# Side-chain replacements in a minibinder against NTF2-related export protein

The starting design is a 64-residue minibinder that lays four strands across a site made mostly of strands on its target, NTF2-related export protein. All structures and outcomes here are computed predictions, untested by experiment.

Target: MASVDFKTYVDQACRAAEEFVNVYYTTMDKRRRLLSRLYMGTATLVWNGNAVSGQESLSEFFEMLPSSEFQINVVDCQPVHDEATPSQTTVLVVICGTVKFEGNKQRDFNQNFLLTAQASPSNTVWKIASDCFRFQDWAS

Starting design: GIRTIRIISRRRRPLKKLPSYGYLEIEYQIIKDENGKKYILITIIIRDYKNKKIREFTNELPLN

A model of the two together, with the target as the first chain:
């Protein structure tokens, strides 16, 4: 087989990304201490304009956040063209929804992941290479 | 800086839980700065059922 056609490749990558998103927010809400394990060691996060880089800093950052209840309204997934990320399968994920952090009112948010596929002895493992999270401001 | 802009895709999706808001539009672009570093620019627009823009976000993610 020379290659899987592009439509099938897109469908498979995006299904994997949607499953990743479900795991991500379940982990964020229920198993916060494990969340940084979903990130690559070189991953970066920009949280409301504040940069956090590296596994240790990400772990500390997430543990300082209050308990959360995320609700996801939209997930959009699209593979990034090979010419942009040669030799690496990369999926762009855009998420919109609401979150309530304990002690705070419910807020709208958007989040963007660049997910990259990593080979492992038993299967493909998806990790976050880049992450941007923002609370949404309303324009009147 | 000098940018090379390439539109990867534009997608329009209904907002399933908020029918009074209408649509989510997402645009992706690859941007290459003057130093050769690559970024993906993401523009997210939420429009109501009359196609009026009610929210807009632009984010950049580095492509390592």
């Amino acid at each position: 087989m020379a290659s899987v056609d592009f439509k099938t490749y897109v469908d498979q990558a995006c299904r994997a990304a949607e499953e990743f998103v479900n795991v991500y927010y379940t982990t964020m809400d229920k198993r916060r201490r494990l969340l940084s394990r979903l990130y690559m060691g070189t991953a970066t996060l920009v949280w409301n304009g504040n940069a956090v880089s590296g596994q240790e800093s990400l772990s500390e950052f997430f543990e300082m956040l209050p308990s959360s209840e995320f609700q996801i309204n939209v997930v959009d997934c699209q593979p990034v063209h090979d010419e942009a990320t040669p030799s690496q399968t990369t999926v762009l994920v855009v998420i919109c929804g609401t979150v309530k952090f304990e002690g705070n009112k419910q807020r709208d948010f958007n989040q963007n992941f660049l997910l990259t596929a990593q080979a492992s002895p038993s299967n493909t493992v998806w990790k976050i290479a880049s992450d941007c999270f923002r609370f949404q401001d309303w324009a009147s | 800086g000098i940018r090379t802009i390439r539109i990867i895709s534009r997608r329009r999706r209904p907002l399933k839980k908020l029918p009074s808001y209408g649509y989510l539009e997402i645009e992706y672009q690859i941007i290459k700065d003057e130093n050769g570093k690559k970024y993906i620019l993401i523009t997210i627009i939420i429009r109501d059922y009359k196609n009026k823009k009610i929210r807009e976000f632009t984010n950049e993610l580095p492509l390592n």

Binder L24, I26, I42 and I44 cover a hydrophobic patch formed by target V74, L92, V94 and C96. On one side, binder R11 and R13 form salt bridges with target D76. On the other, binder N59 and L61 meet the surface around target N112 and C132. Each design is made from, and compared with, the best so far, called the reference.

## L15I+L18K

L15I+L18K ranks better and becomes the reference. Both positions lie in a binder loop. L15 rests on target V74, whereas I15 only grazes it, and position 18 stays at the fringe of target N73. The contacts do not explain the gain.

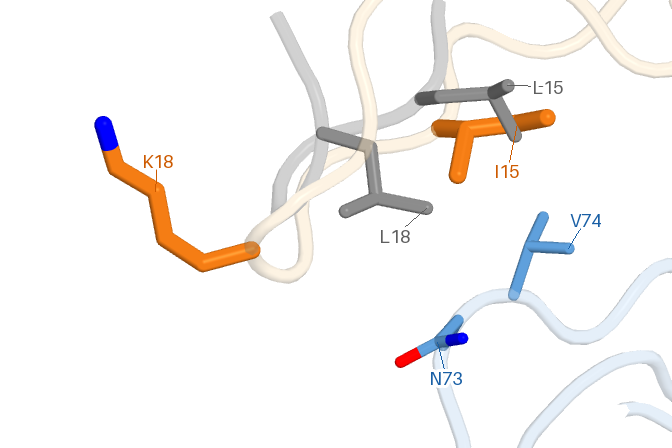
L15I+L18K near target N73 and V74, with old side chains gray, new ones orange and target residues blue. Throughout, dashed lines are the polar contacts of just the one model drawn; the discussion ignores those that don't recur across predictions.

## I26T

I26T is predicted to improve binding and is carried forward. On binder strand 2, isoleucine presses against target D76 and V94. Threonine keeps the V94 contact and hydrogen-bonds to target D76 and Q78. A small, partly polar side chain probably suits this border between hydrophobic and charged surface.

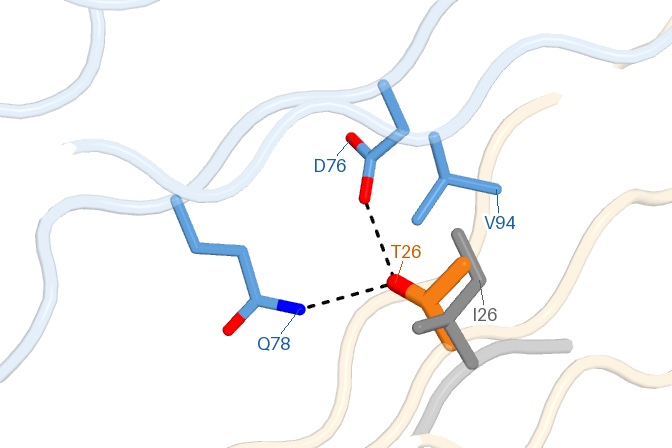
I26T with target D76, Q78 and V94.

## Y21V+P62Q

Y21V+P62Q is predicted to be harmless, and the reference stays. Binder loop position 21 gives up its faint contacts with target D108 and Q136. On strand 4, Q62 keeps proline's hydrogen bond to target S130, which uses the binder's backbone and so can survive a change of side chain.

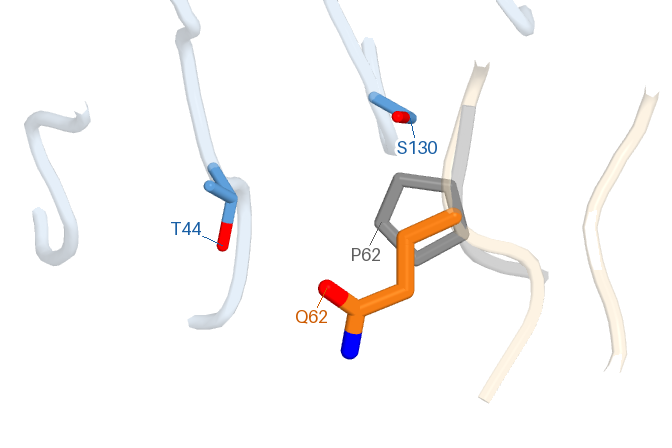
P62Q beside target T44 and S130.

## I7H+R11I+R13N+F57L

I7H+R11I+R13N+F57L ranks worse and is dropped. Binder strand 1 loses its salt bridges to target D76, although N13 hydrogen-bonds there and H7 still meets target H81. Binder position 57 shifts from target Q136 to N110. Lost charge pairing is a plausible cause, but no replacement is isolated.

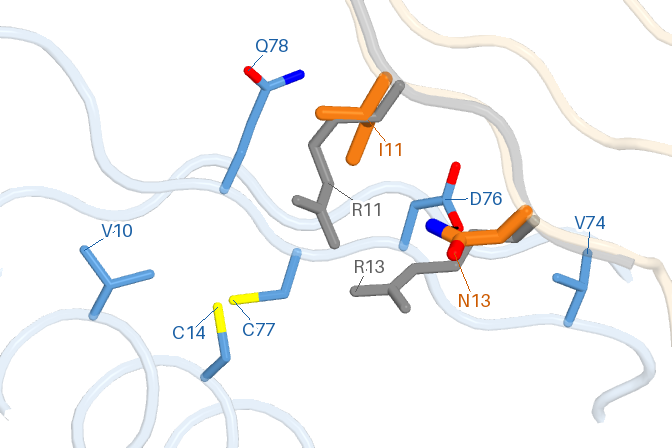
R11I+R13N around target V74, D76, C77 and Q78.

## I40L+L61I

With I40L+L61I the ranking is about the same, so the reference stands. Binder position 40, on strand 3, draws back from target L114. On strand 4, L61 spans target N112, L114 and S130 through C132, while I61 reaches only S130. New contacts elsewhere, with target E83 and A84, may compensate.

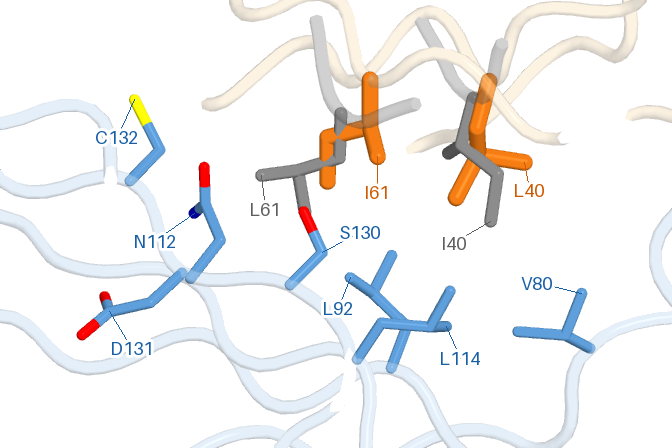
I40L+L61I facing target N112, L114, S130 and C132.

## N59D

N59D is predicted to be helpful and joins the reference. On binder strand 4, asparagine hydrogen-bonds to target N110, N112 and R134. Aspartate trades these bonds for a salt bridge with R134 and stays against target C132. The likely benefit is a complementary charge at almost unchanged size.

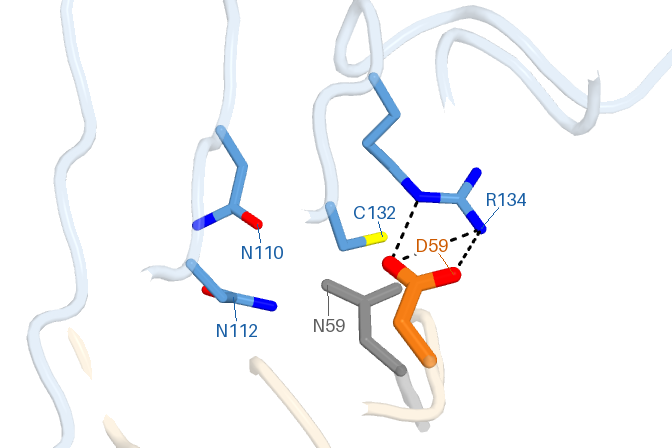
N59D among target N110, N112, C132 and R134.

## D59Q+L61I+P62K+L63I

D59Q+L61I+P62K+L63I is predicted to impair binding and is not kept. Near the binder's C-terminus, Q59 reduces the salt bridge with target R134 to a hydrogen bond. Binder I61 covers less surface, K62 loses the backbone bond to target S130, and position 63 moves from target L114 to A84. Any of these could contribute.

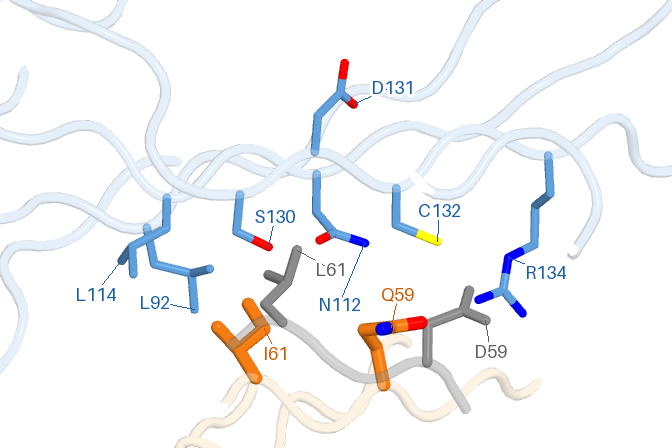
D59Q+L61I with target L114, S130, C132 and R134.

## L24Q

L24Q ranks about level with the reference and is not adopted. On binder strand 2, leucine lies against target V74 and V94. Glutamine instead touches target C96 and hydrogen-bonds to N110, which may offset the lost hydrophobic contact.

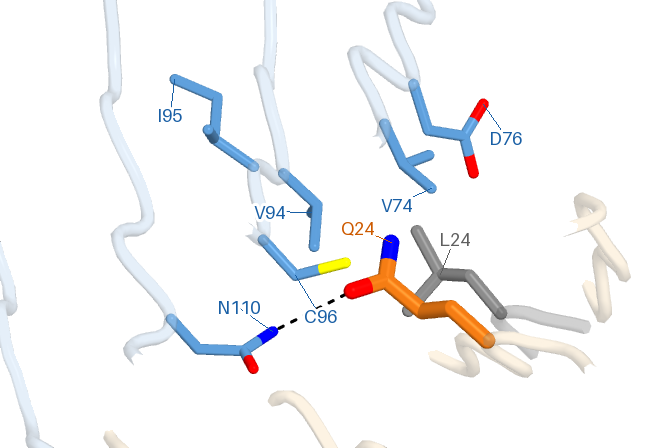
L24Q near target V74, V94, C96 and N110.

## R11F+I46L

R11F+I46L ranks far worse and is discarded. Binder F11 still touches target Q78, but cannot reproduce arginine's salt bridge to D76 or its hydrogen bond to the C77 backbone. On binder strand 3, position 46 exchanges light contact with target C96 and Q136 for W138. This design cannot separate the two effects.

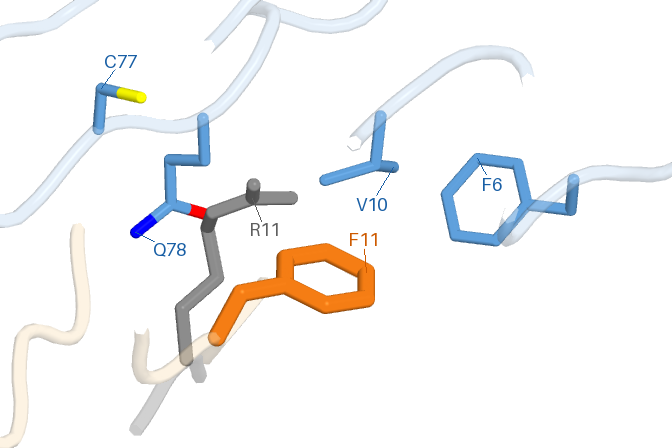
R11F near target F6, V10, C77 and Q78, with the old binder laid onto the new pose.

## L24D

L24D is predicted to be very harmful and is rejected. The variant cannot be placed on the target with confidence, so its contacts are unknown. Binder L24 covers target V74 and V94, and burying a carboxylate there, close to target D76, would probably cost much more than burying neutral glutamine.

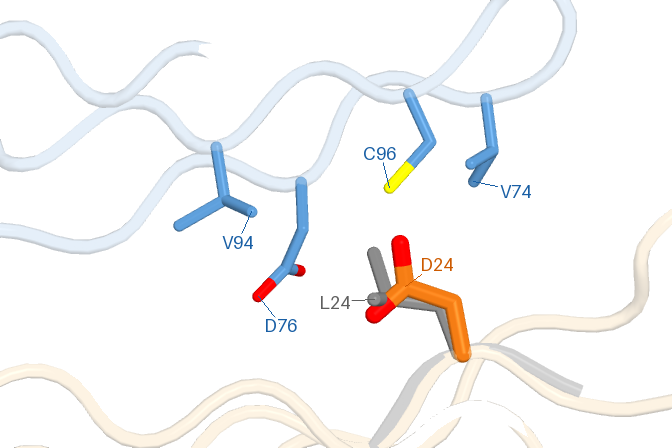
L24D laid onto the earlier design's pose, beside target V74, D76, V94 and C96.

## I44P+F57D

I44P+F57D ranks worse, leaving the reference in place. Binder P44 still touches target V94, but proline lacks the backbone NH used in strand pairing and may disturb strand 3. On strand 4, D57 hydrogen-bonds to target Q136 and stays by R134, but loses the ring's contact with N110. Either replacement could be responsible.

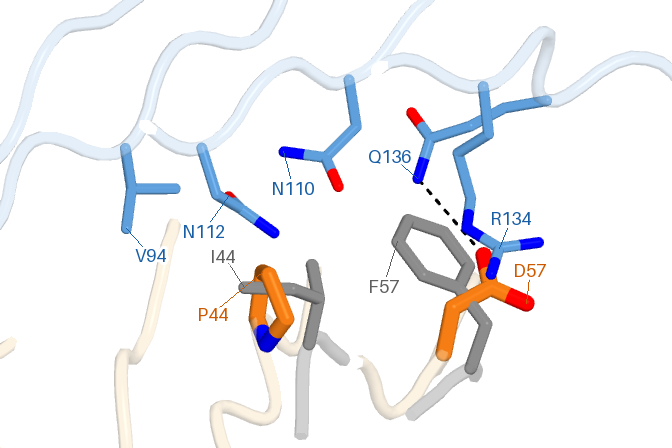
I44P+F57D opposite target V94, N110, R134 and Q136.

## R55H

R55H is predicted to be harmful and is set aside. Both side chains lie along target Q136 from binder strand 4, but only arginine hydrogen-bonds to its backbone. Histidine may be too short to make that bond.

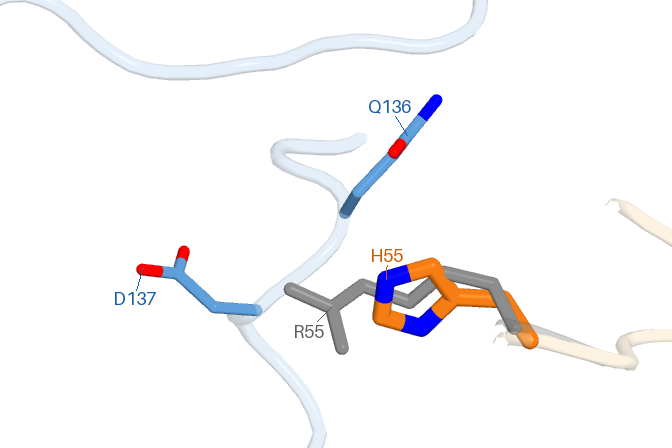
R55H beside target Q136 and D137.

## T26L

T26L ranks worse, so threonine stays. Leucine touches target Q78, L92 and V94 but gives up the hydrogen bond to D76, and binder R11 and R13 sit less closely against that aspartate. As with isoleucine, a larger nonpolar group seems a poorer match for this border.

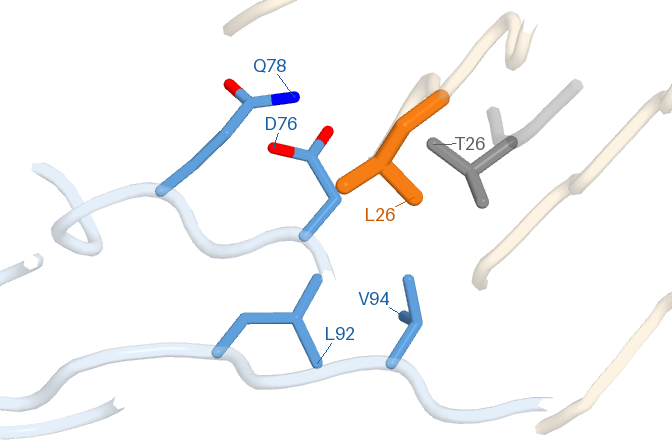
T26L among target D76, Q78, L92 and V94.

## R13K+I15R+Y28V+L61M

R13K+I15R+Y28V+L61M is predicted to be harmless overall and is not carried forward. Binder K13 loses the salt bridge to target D76, and V28 on strand 2 no longer reaches target Q78. Meanwhile, binder R15 gains a salt bridge with target E18, and M61 adds target F113 to leucine's contacts. Gains and losses may cancel.

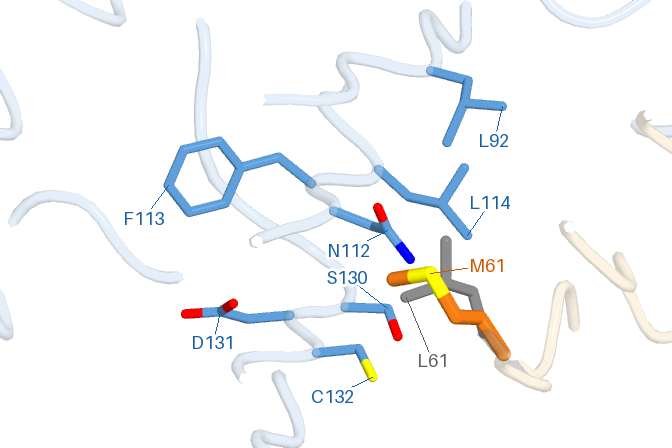
L61M against target N112, F113, L114 and C132.

## R11Y

R11Y is predicted to impair binding greatly and is dropped. Tyrosine only brushes target D76 and Q78, losing arginine's salt bridge and its bond to the target C77 backbone. Together with the design containing R11F, this suggests that an aromatic ring fits this polar spot badly.

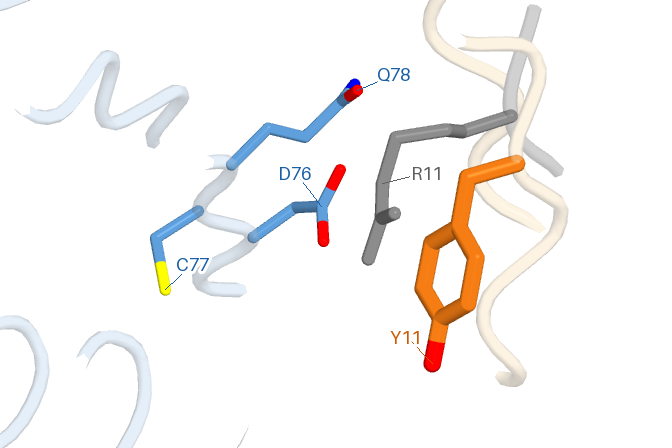
R11Y beside target D76, C77 and Q78.

## L24R+I42V

L24R+I42V ranks far below the reference and is not kept. Binder R24 leaves target V74 and V94 for C96 and N110, while V42 on strand 3 retains target L92 and N112. Glutamine at 24 makes the same contacts harmlessly, so arginine's charge or length is suspect, though I42V may contribute.

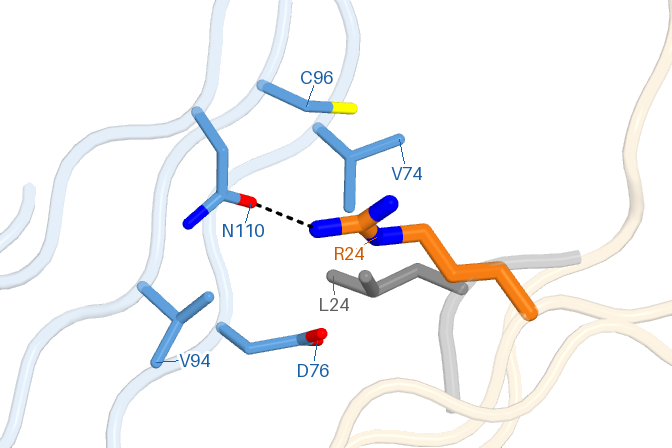
L24R with target V74, V94, C96 and N110.

## I46V

I46V is predicted to be very harmful, and isoleucine remains. Binder I46 only skims target C96 and Q136, and valine makes no lasting contact. So small a loss does not explain the outcome, though isoleucine might support the binder's own structure.

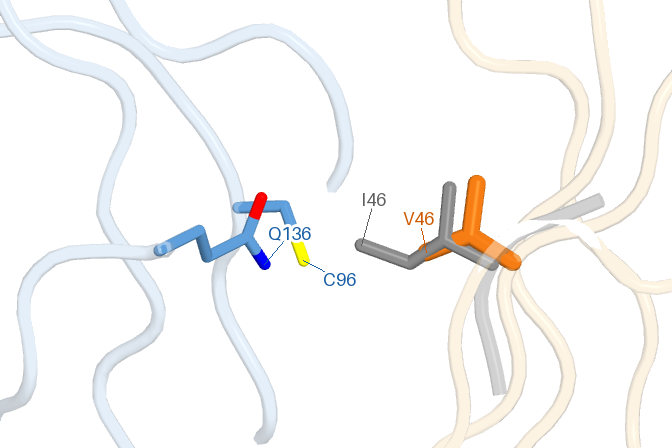
I46V near target C96 and Q136.

## R11S+K17G+I30V+I42V

R11S+K17G+I30V+I42V ranks better and becomes the reference. Binder S11 hydrogen-bonds to target D76 in place of the salt bridge, retaining a polar link that isoleucine and the aromatic residues lack. Binder G17 eases away from target N73, while neighboring K16 gains a backbone hydrogen bond to it, perhaps through added loop flexibility. Binder V30 still meets target A84, and V42 keeps target L92 but loses N112. No single replacement can be credited.

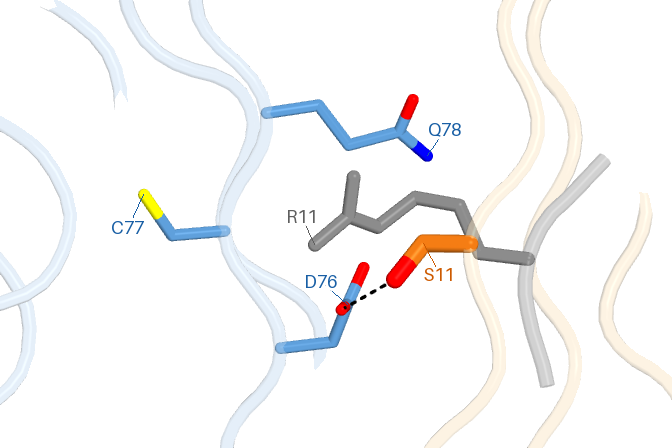
R11S with target D76, C77 and Q78.

## R13Q

R13Q leaves the ranking about unchanged, and the reference stays. On binder strand 1, glutamine still lies against target V74 and D76. It loses arginine's bond to the target V75 backbone and replaces the D76 salt bridge with a hydrogen bond, which appears sufficient here.

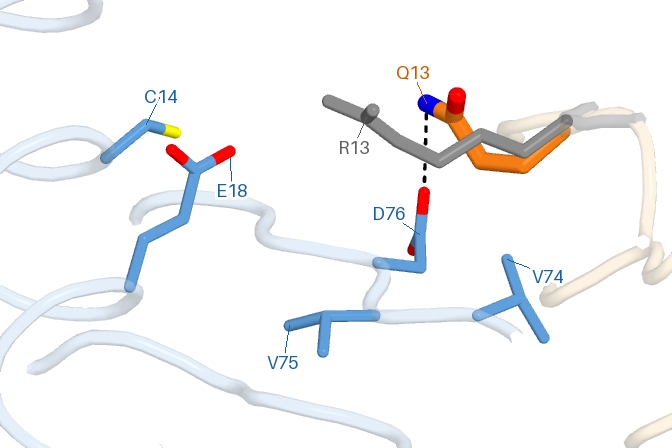
R13Q beside target V74, V75 and D76.

## The resulting design

The best design carries R11S+L15I+K17G+L18K+I26T+I30V+I42V+N59D. It ranks far better than the start, and its interface is predicted with confidence.

Final sequence: GIRTIRIISRSRRPIKGKPSYGYLETEYQVIKDENGKKYILVTIIIRDYKNKKIREFTDELPLN

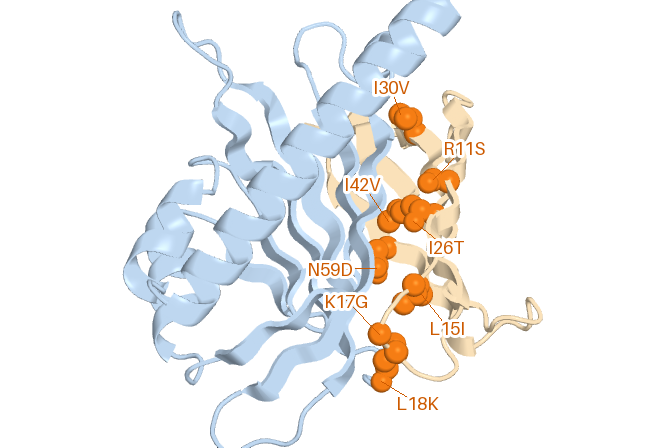
The final complex, with the target pale blue, the binder pale orange and side chains that differ from the start as orange spheres.

## What this target wants from a binder

The predictions favor a hydrophobic center with polar partners along its edges. Binder L24, V42 and I44 cover target V74, L92 and V94, while binder I40, L61 and L63 gather around target L114.

Around target D76 and Q78, they favor hydrogen-bonding side chains: serine or arginine at binder position 11, arginine or glutamine at 13, and threonine over isoleucine or leucine at 26. On the opposite edge, they favor aspartate at binder position 59 to pair with target R134, and arginine over histidine at 55 beside target Q136.

The predictions argue against aromatic residues at binder position 11, aspartate and probably arginine at 24, and shortening I46 to valine despite its scant target contact. Proline at 44 and aspartate at 57 also warrant caution, although they are only tested together.